Fitting a minibinder to a bacterial anti-sigma factor antagonist

How do you cover a protein surface where greasy methionines and leucines lie right beside charged arginine, lysine and glutamate? Nonpolar groups gain from being hidden from water, while charges are costly to bury without a partner. That is the problem posed by this largely helical site on a bacterial anti-sigma factor antagonist, which a 63-residue minibinder meets with its first and third helices.

Target sequence: MEMTILRRNDRNGVVVAFLKGIVDGESAQMFEKKIIDLIAQEDKFFIINMSETEYITSAGLRSFLVIGKLLRGRRGRIAVSNFNESVGEVFKMMNFDSLFAMYTTEEEALGAICSPGPETTVY

Starting binder: MNKKELREKRLLKLVKELYEAIKDELEGMEKESEEFWKAVDGGNLEKAAKILRDFIKWFLSFQ

The two are predicted to dock like this:
């Protein structure tokens, strides 16, 4: 697996991570460690662009859960975008849309992750 | 084994492995774990996945 990290400075510095190939044992640990390090450096908003991700294993799914749990405690958000049919099937089966917002495109994810949640309306 | 059966077997294995990866965090869910293993042993992907989704909610709550 290859991973590329970049910031959308035009979008409040949201971190975009690209995962190329298969998210498995060692690669899942590398992905998890990298994101955790960024969270420790105060990043809170992440998009995982999976346009080049072939499939994901249980180790990869666990890494997503660990990251989601950590971000939940820090009022952060993580979204996934551009997933293929295989990855999308697994994420839907696990109901990951209650943890990770899922979007067809990175731009849709950017628009959603930068906006306030539905509970931010003040009266 | 046809494509659907191979897919379901692969998905059931993935469901089982994800449970095993998070099970130490699931204190107080022994009844649900028993039902989960019955579904896995019976090859019932849909039921096993449904129970696993409850585990994921628990894993994410207050931790």
């Amino acid at each position: 697996m290859e991973m590329t990290i970049l910031r959308r400075n035009d979008r409040n510095g949201v971190v975009v991570a690209f995962l190329k190939g298969i998210v498995d044992g060692e690669s899942a640990q590398m992905f998890e460690k990298k994101i955790i390090d960024l969270i420790a450096q105060e990043d809170k908003f992440f998009i995982i662009n999976m346009s080049e991700t072939e499939y994901i294993t249980s180790a990869g799914l666990r890494s997503f859960l660990v990251i989601g749990k950590l971000l939940r405690g820090r009022r952060g958000r993580i979204a996934v975008s551009n997933f293929n049919e295989s990855v999308g099937e697994v994420f839907k089966m696990m109901n990951f849309d209650s943890l990770f917002a899922m979007y067809t495109t990175e731009e849709e994810a950017l628009g959603a992750i930068c906006s306030p949640g539905p509970e931010t309306t003040v009266y | 084994m046809n494509k659907k059966e191979l897919r379901e077997k692969r998905l059931l294995k993935l469901v089982k492995e994800l449970y095993e990866a998070i099970k130490d965090e699931l204190e107080g869910m022994e009844k649900e774990s028993e039902e989960f293993w019955k579904a896995v042993d019976g090859g019932n992907l849909e039921k096993a996945a449904k129970i696993l989704r409850d585990f994921i909610k628990w894993f994410l709550s207050f931790q």

Every structure here, and every verdict on whether binding rises, falls or holds, is computed rather than measured. Each mutant is made from the template, meaning the best design so far, and compared with it. All mutations are in the binder.

1. Does the Leu11→Ile mutant hold on to the target more tightly? Prediction: Seemingly not; its grip loosens. Either side chain at this helix 1 position rests against the target's Met93, but the binder's Val15 and Ala49 now lose that methionine. Although contacts form elsewhere, branching next to the backbone may unsettle the local fit.

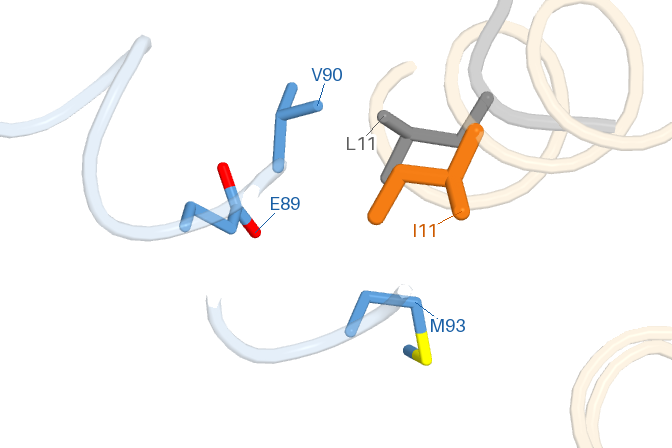
Leu11→Ile, with the old side chain in gray, the new one in orange, and the target's Glu89, Val90 and Met93 in blue. Only one of the repeated predictions is pictured each time, with dashes for its possible hydrogen bonds; the text follows the consensus of the predictions, so the two can differ.

2. Does Leu52→Ile leave the binder's affinity intact? Prediction: No, affinity drops. Isoleucine keeps this helix 3 position in contact with the target's Met94, and the only loss is between binder Val15 and target Met93. The contacts offer little explanation for the drop.

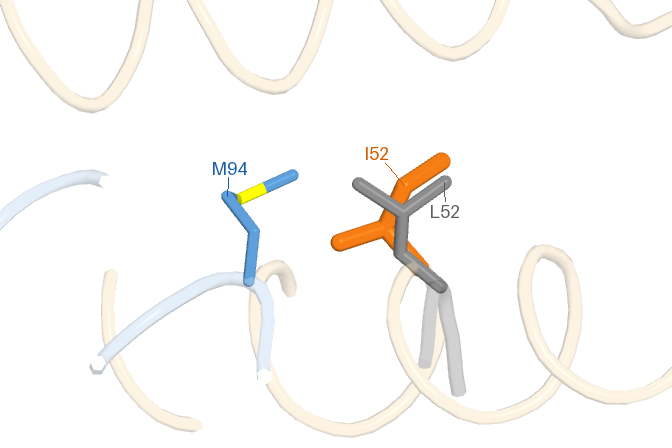
Leu52→Ile beside the target's Met94.

3. For binding to the target, is Val15→Ala with Gln63→Asn an upgrade or a downgrade? Prediction: Neither; a sideways move. In helix 1, valine lies against the target's Met93 and Met94, whereas alanine only grazes Met93. At the binder's tail, the shorter asparagine scarcely reaches target Lys69. Neither original contact seems essential, though a new one between binder Phe59 and target Val66 may compensate.

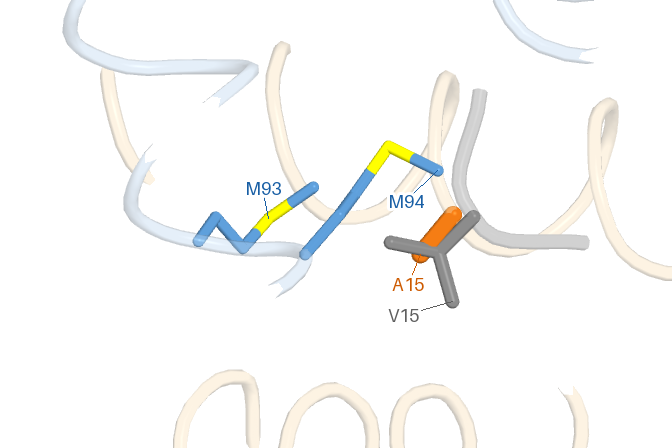
Val15→Ala with the target's Met93 and Met94.

4. Does the Ile56→Asp mutant grip the target more firmly? Prediction: Seemingly not; its hold is far weaker. Ile56, in helix 3, nestles against the target's Leu65 and Met94, and with aspartate there is no reliable bound arrangement to inspect. The likely cause is the cost of stripping water from a charge in such nonpolar surroundings.

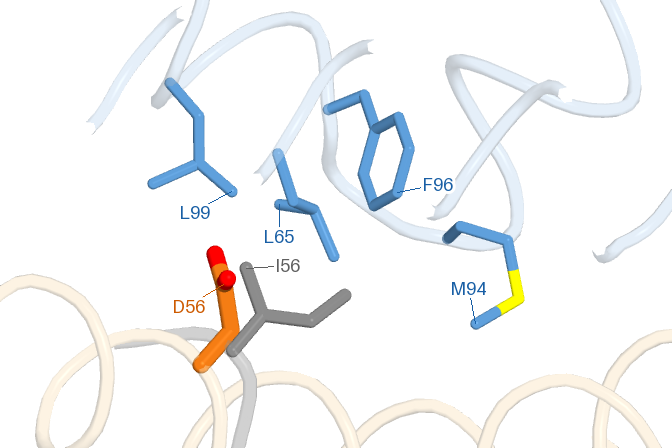
Ile56→Asp with the target's Leu65, Met94, Phe96 and Leu99.

5. Do Val15→Trp and Gln63→Asn together preserve affinity? Prediction: Yes, affinity is about the same. Tryptophan keeps valine's contacts with the target's Met93 and Met94 and adds Val90, while asparagine again just brushes target Lys69. Position 15 appears to accept both small and large side chains, at least alongside Asn63. A tie leaves the template unchanged.

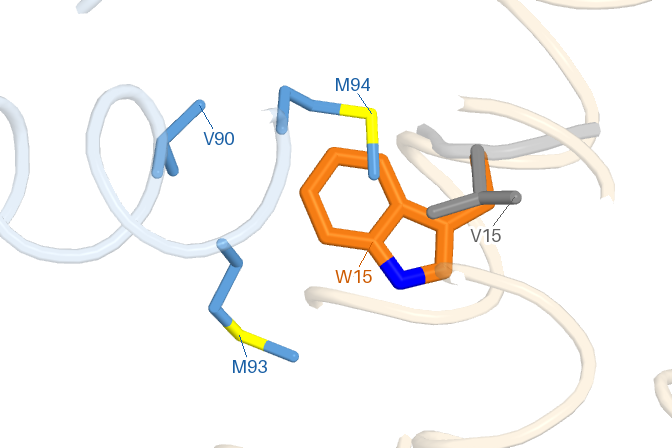
Val15→Trp with the target's Val90, Met93 and Met94.

6. Is Leu11→Val an upgrade or a downgrade for binding? Prediction: A large downgrade. Leucine leans on the target's Met93, but the valine mutant cannot be placed on the target with confidence. Valine branches next to the backbone like isoleucine and is shorter too, so both shape and reach may matter here.

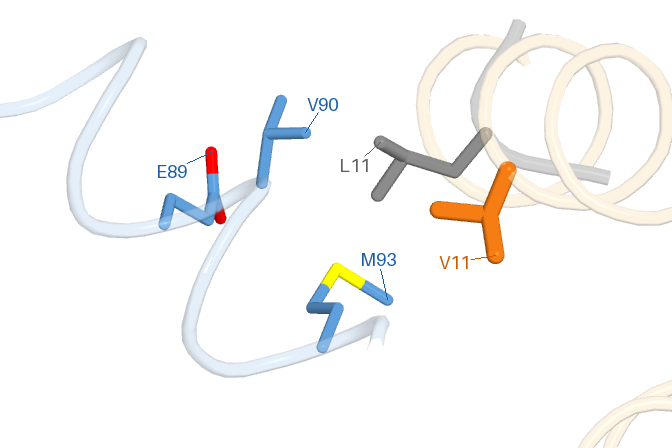
Leu11→Val with the target's Glu89, Val90 and Met93.

7. Does the Leu45→Lys mutant hold the target more tightly? Prediction: Seemingly not; its grip slackens. Leu45, in helix 3, touches the target's Met93, while lysine finds no lasting partner. The binder's Val15 and Ala49 also lose Met93 as its Arg7 and Arg10 pick it up. A new salt bridge from Arg10 to target Glu89 apparently cannot make up for the lost nonpolar cover.

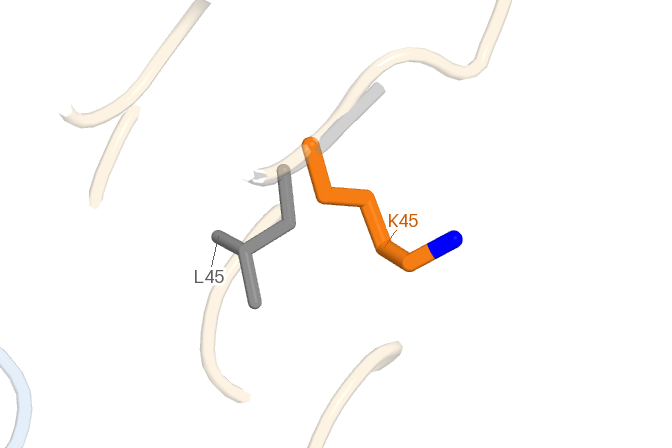
Leu45→Lys, with the old binder laid onto the new pose and no target residue close enough to draw.

8. Does affinity survive Arg7→Lys combined with Lys57→Leu? Prediction: Yes, it is essentially intact. In helix 1, lysine preserves arginine's salt bridge to the target's Glu89, suggesting that either positive group will serve. In helix 3, position 57 goes from having no stable contact to skimming target Leu99. Neither mutation is kept.

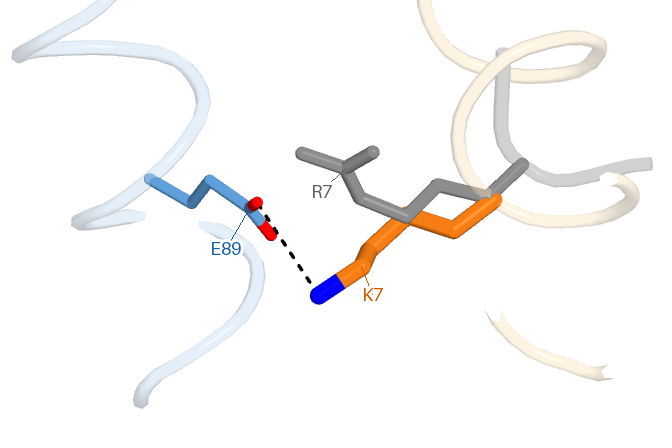
Arg7→Lys beside the target's Glu89.

9. For binding, is Leu60→Ile a step up or a step down? Prediction: A step up. Near the end of helix 3, leucine contacts the target's Lys69 and Leu99, and its backbone hydrogen-bonds to Arg72. Isoleucine gives up that bond, keeps the other contacts and adds target Leu65, so its shape may suit this nonpolar patch better. Ile60 joins the template.

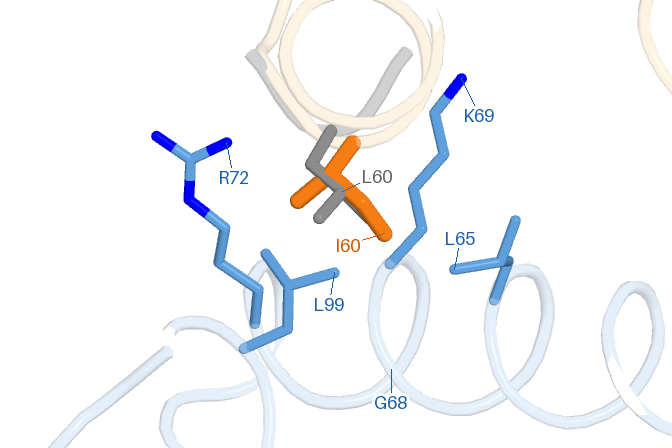
Leu60→Ile with the target's Leu65, Gly68, Lys69, Arg72 and Leu99.

10. Does pairing Leu18→Trp with Arg53→Trp tighten the binder's hold? Prediction: Seemingly not; it loosens drastically. Leu18, in helix 1, sits among the target's Leu61, Arg62 and Met94. Arg53, in helix 3, lies along target Met94 and Asn95 and hydrogen-bonds to the backbone of Met93. The mutant yields no trustworthy complex. Crowding by the bulky rings is plausible, but neither can be blamed alone.

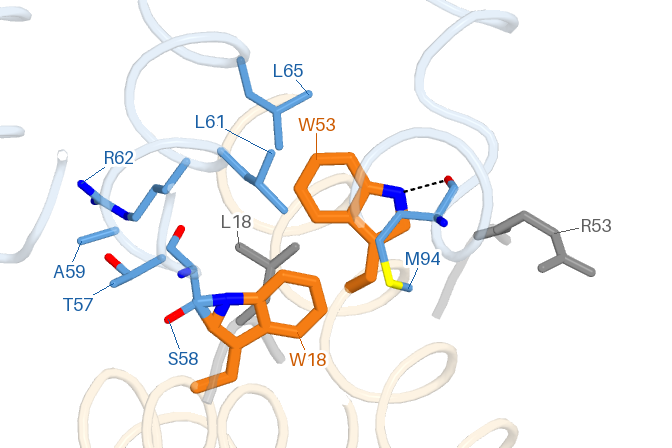
Leu18→Trp and Arg53→Trp, with target residues including Leu61, Arg62, Leu65 and Met94.

11. Does Ile56→Met leave affinity where it was? Prediction: No, affinity actually increases. Methionine retains the target's Leu65 and Met94 and extends to Leu99. Nearby, binder Lys57 gains target Leu99 and binder Ile60 gains target Phe100, although Phe59 loses its backbone hydrogen bond to target Lys69. A long, flexible, nonpolar chain seems to suit the spot where aspartate fares so poorly. Met56 is carried forward.

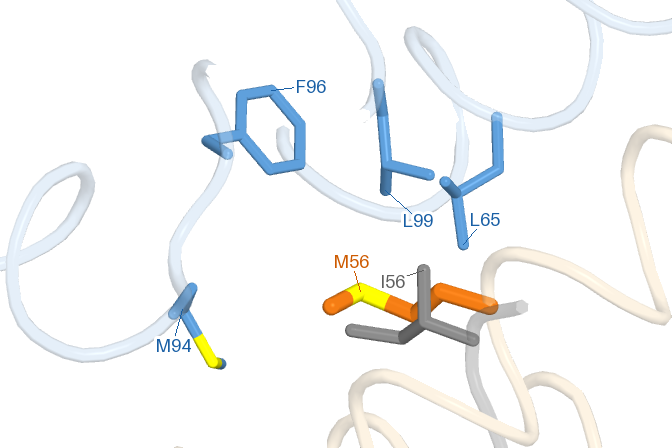
Ile56→Met with the target's Leu65, Met94, Phe96 and Leu99.

12. Is Leu52→Met with Arg53→Leu an upgrade or a downgrade for binding? Prediction: A large upgrade. Position 52 eases away from the target's Met94 until it hardly touches. Position 53 gives up target Met94 and the hydrogen bond to Met93, keeps Asn95, and gains Ser98 and Leu99. Fuller cover around Leu99 could explain the gain, but helix 1 contacts shift too, and neither mutation is tested alone. Both enter the template.

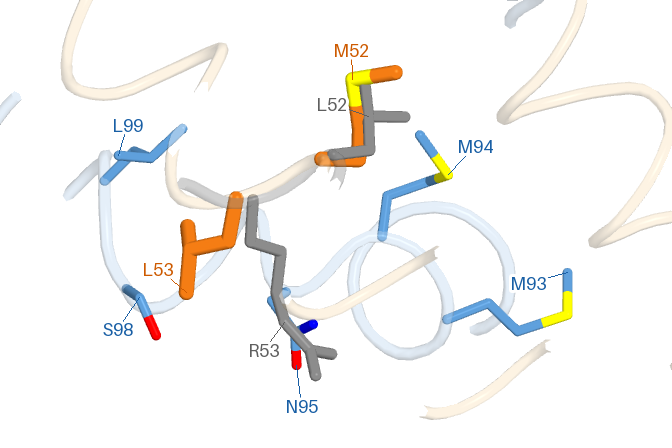
Leu52→Met and Arg53→Leu with the target's Met93, Met94, Asn95, Ser98 and Leu99.

13. Does the Phe62→Ser mutant cling more tightly? Prediction: Seemingly not; its grip stays similar. In the binder's tail, Phe62 hydrogen-bonds to the target's Lys69 through its backbone, whereas serine makes only glancing contact. Neither that bond nor the aromatic ring appears to contribute much.

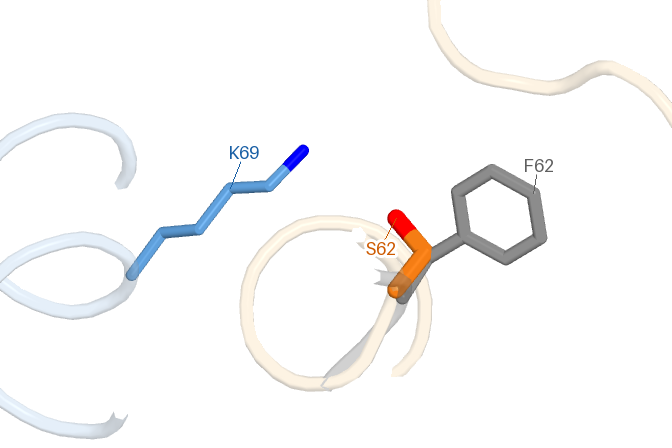
Phe62→Ser beside the target's Lys69.

14. Does Leu18→Asn leave affinity intact? Prediction: No, affinity falls steeply. In this template, leucine fits against the target's Ser58, Arg62 and Met94. Asparagine keeps Met94 and makes a backbone hydrogen bond to Ser58 but loses Arg62, and binder Leu14 parts from target Val90. The side chains are similar in size, which points to the cost of burying a polar amide.

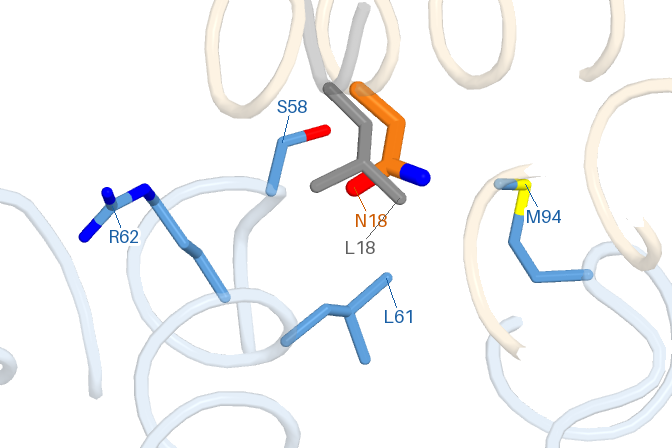
Leu18→Asn with the target's Ser58, Leu61, Arg62 and Met94.

15. For binding, is Arg10→Leu an upgrade or a downgrade? Prediction: Neither; it comes out about level. From helix 1, arginine forms a salt bridge with the target's Glu89, hydrogen-bonds to Tyr55 and touches Met93. Leucine keeps only the Met93 contact. Those polar links may be worth little overall because water competes for the same groups.

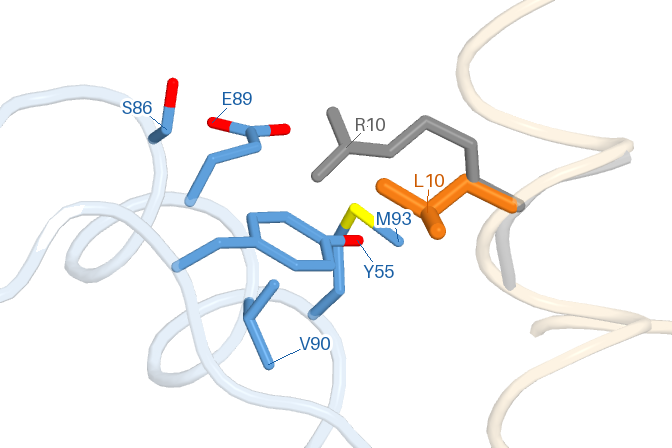
Arg10→Leu with the target's Tyr55, Ser86, Glu89, Val90 and Met93.

16. Does the Leu18→Ile mutant hold on more firmly? Prediction: Seemingly not; its grip is much the same. Isoleucine meets the same target residues, Ser58, Arg62 and Met94. Binder Glu17 gains a hydrogen bond to Ser58, while binder Ala21 loses its backbone bond to Arg62. Set beside asparagine, this suggests that nonpolar character matters more here than exact branching.

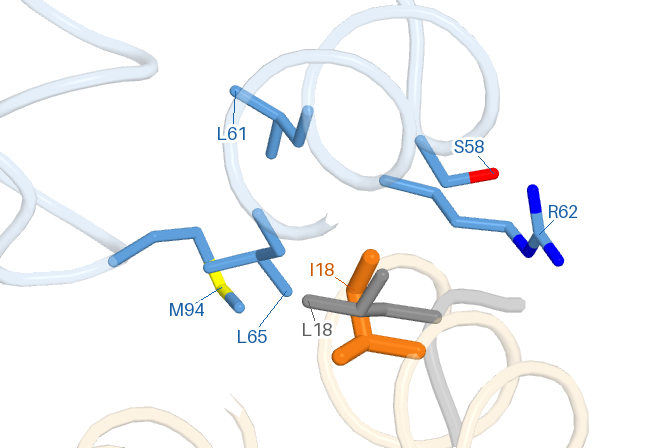
Leu18→Ile with the target's Ser58, Leu61, Arg62, Leu65 and Met94.

17. Does Leu11→Tyr preserve the binder's affinity? Prediction: No, affinity declines. Tyrosine still meets the target's Met93, but binder Arg10 loses that residue and binder Ile60 loses target Phe100, with new contacts elsewhere apparently not compensating. Since isoleucine and valine also fall short, position 11 seems to favor leucine's particular shape.

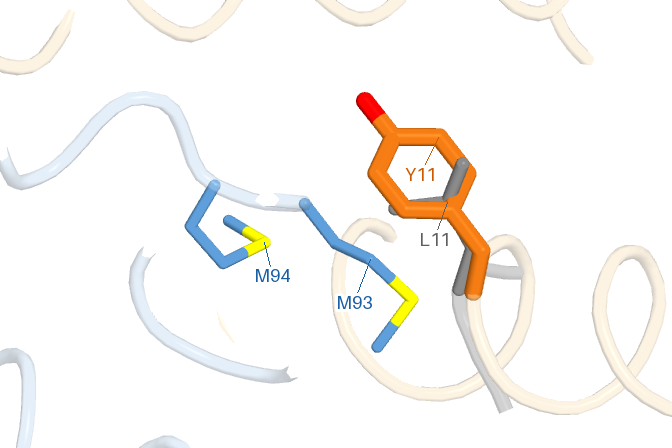
Leu11→Tyr with the target's Met93 and Met94.

18. Is Glu17→Phe with Ala21→Val a step up or down for binding? Prediction: A big step down. In the template's helix 1, Glu17 just grazes the target's Ser58, and Ala21's backbone hydrogen-bonds to target Arg62. In the mutant the binder shifts, placing Phe17 on target Leu61, Val90, Met93 and Met94, and Val21 on target Ser58, Leu61, Arg62 and Leu65. Binder Arg7 loses its salt bridge to target Glu89, and Arg10 its hydrogen bond to target Tyr55. Together, the new greasy groups may pull the binder out of a better arrangement.

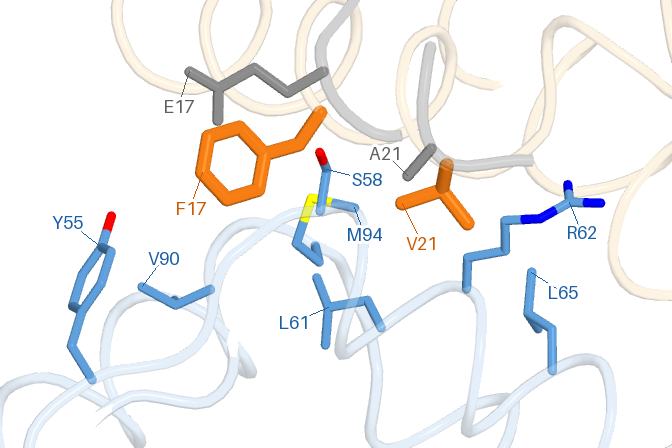
Glu17→Phe and Ala21→Val, with the old binder laid onto the new pose and target residues including Ser58, Leu61, Arg62 and Met94.

The best design overall is mutant 12, which carries Leu52→Met, Arg53→Leu, Ile56→Met and Leu60→Ile, all in helix 3. It is predicted to bind far better than the starting design, and its interface is modelled with confidence.

Final binder: MNKKELREKRLLKLVKELYEAIKDELEGMEKESEEFWKAVDGGNLEKAAKIMLDFMKWFISFQ

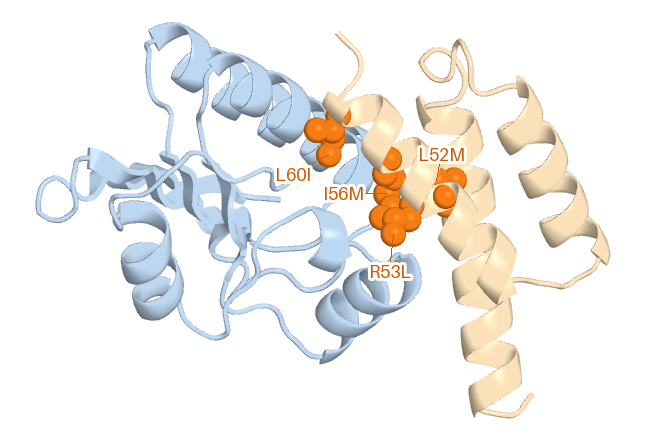
The whole final complex, with the target in pale blue, the binder in pale orange, and the side chains that differ from the start as orange spheres.

So what does this target want? On helix 3, the predictions favor nonpolar side chains converging on the target's Leu99. Binder Met56 and Ile60 each help as single mutations, and both also cover target Leu65. Leu53, introduced together with Met52, reaches target Asn95, Ser98 and Leu99.

On helix 1, they favor leucine at position 11 against target Met93, and leucine or isoleucine at 18 against target Ser58, Arg62 and Met94. Binder Leu14 covers target Val90 and Met94, though it is never varied. Arginine or lysine at position 7 can pair with target Glu89, while positions 10, 15, 57, 62 and 63 tolerate the substitutions tried.

The predictions argue against aspartate at 56, asparagine at 18, lysine at 45, and isoleucine, valine or tyrosine at 11. They also warn against adding greasy bulk indiscriminately, as with tryptophans at both 18 and 53, or Phe17 with Val21. What they favor is a nonpolar side chain whose length and shape match its own patch of the target.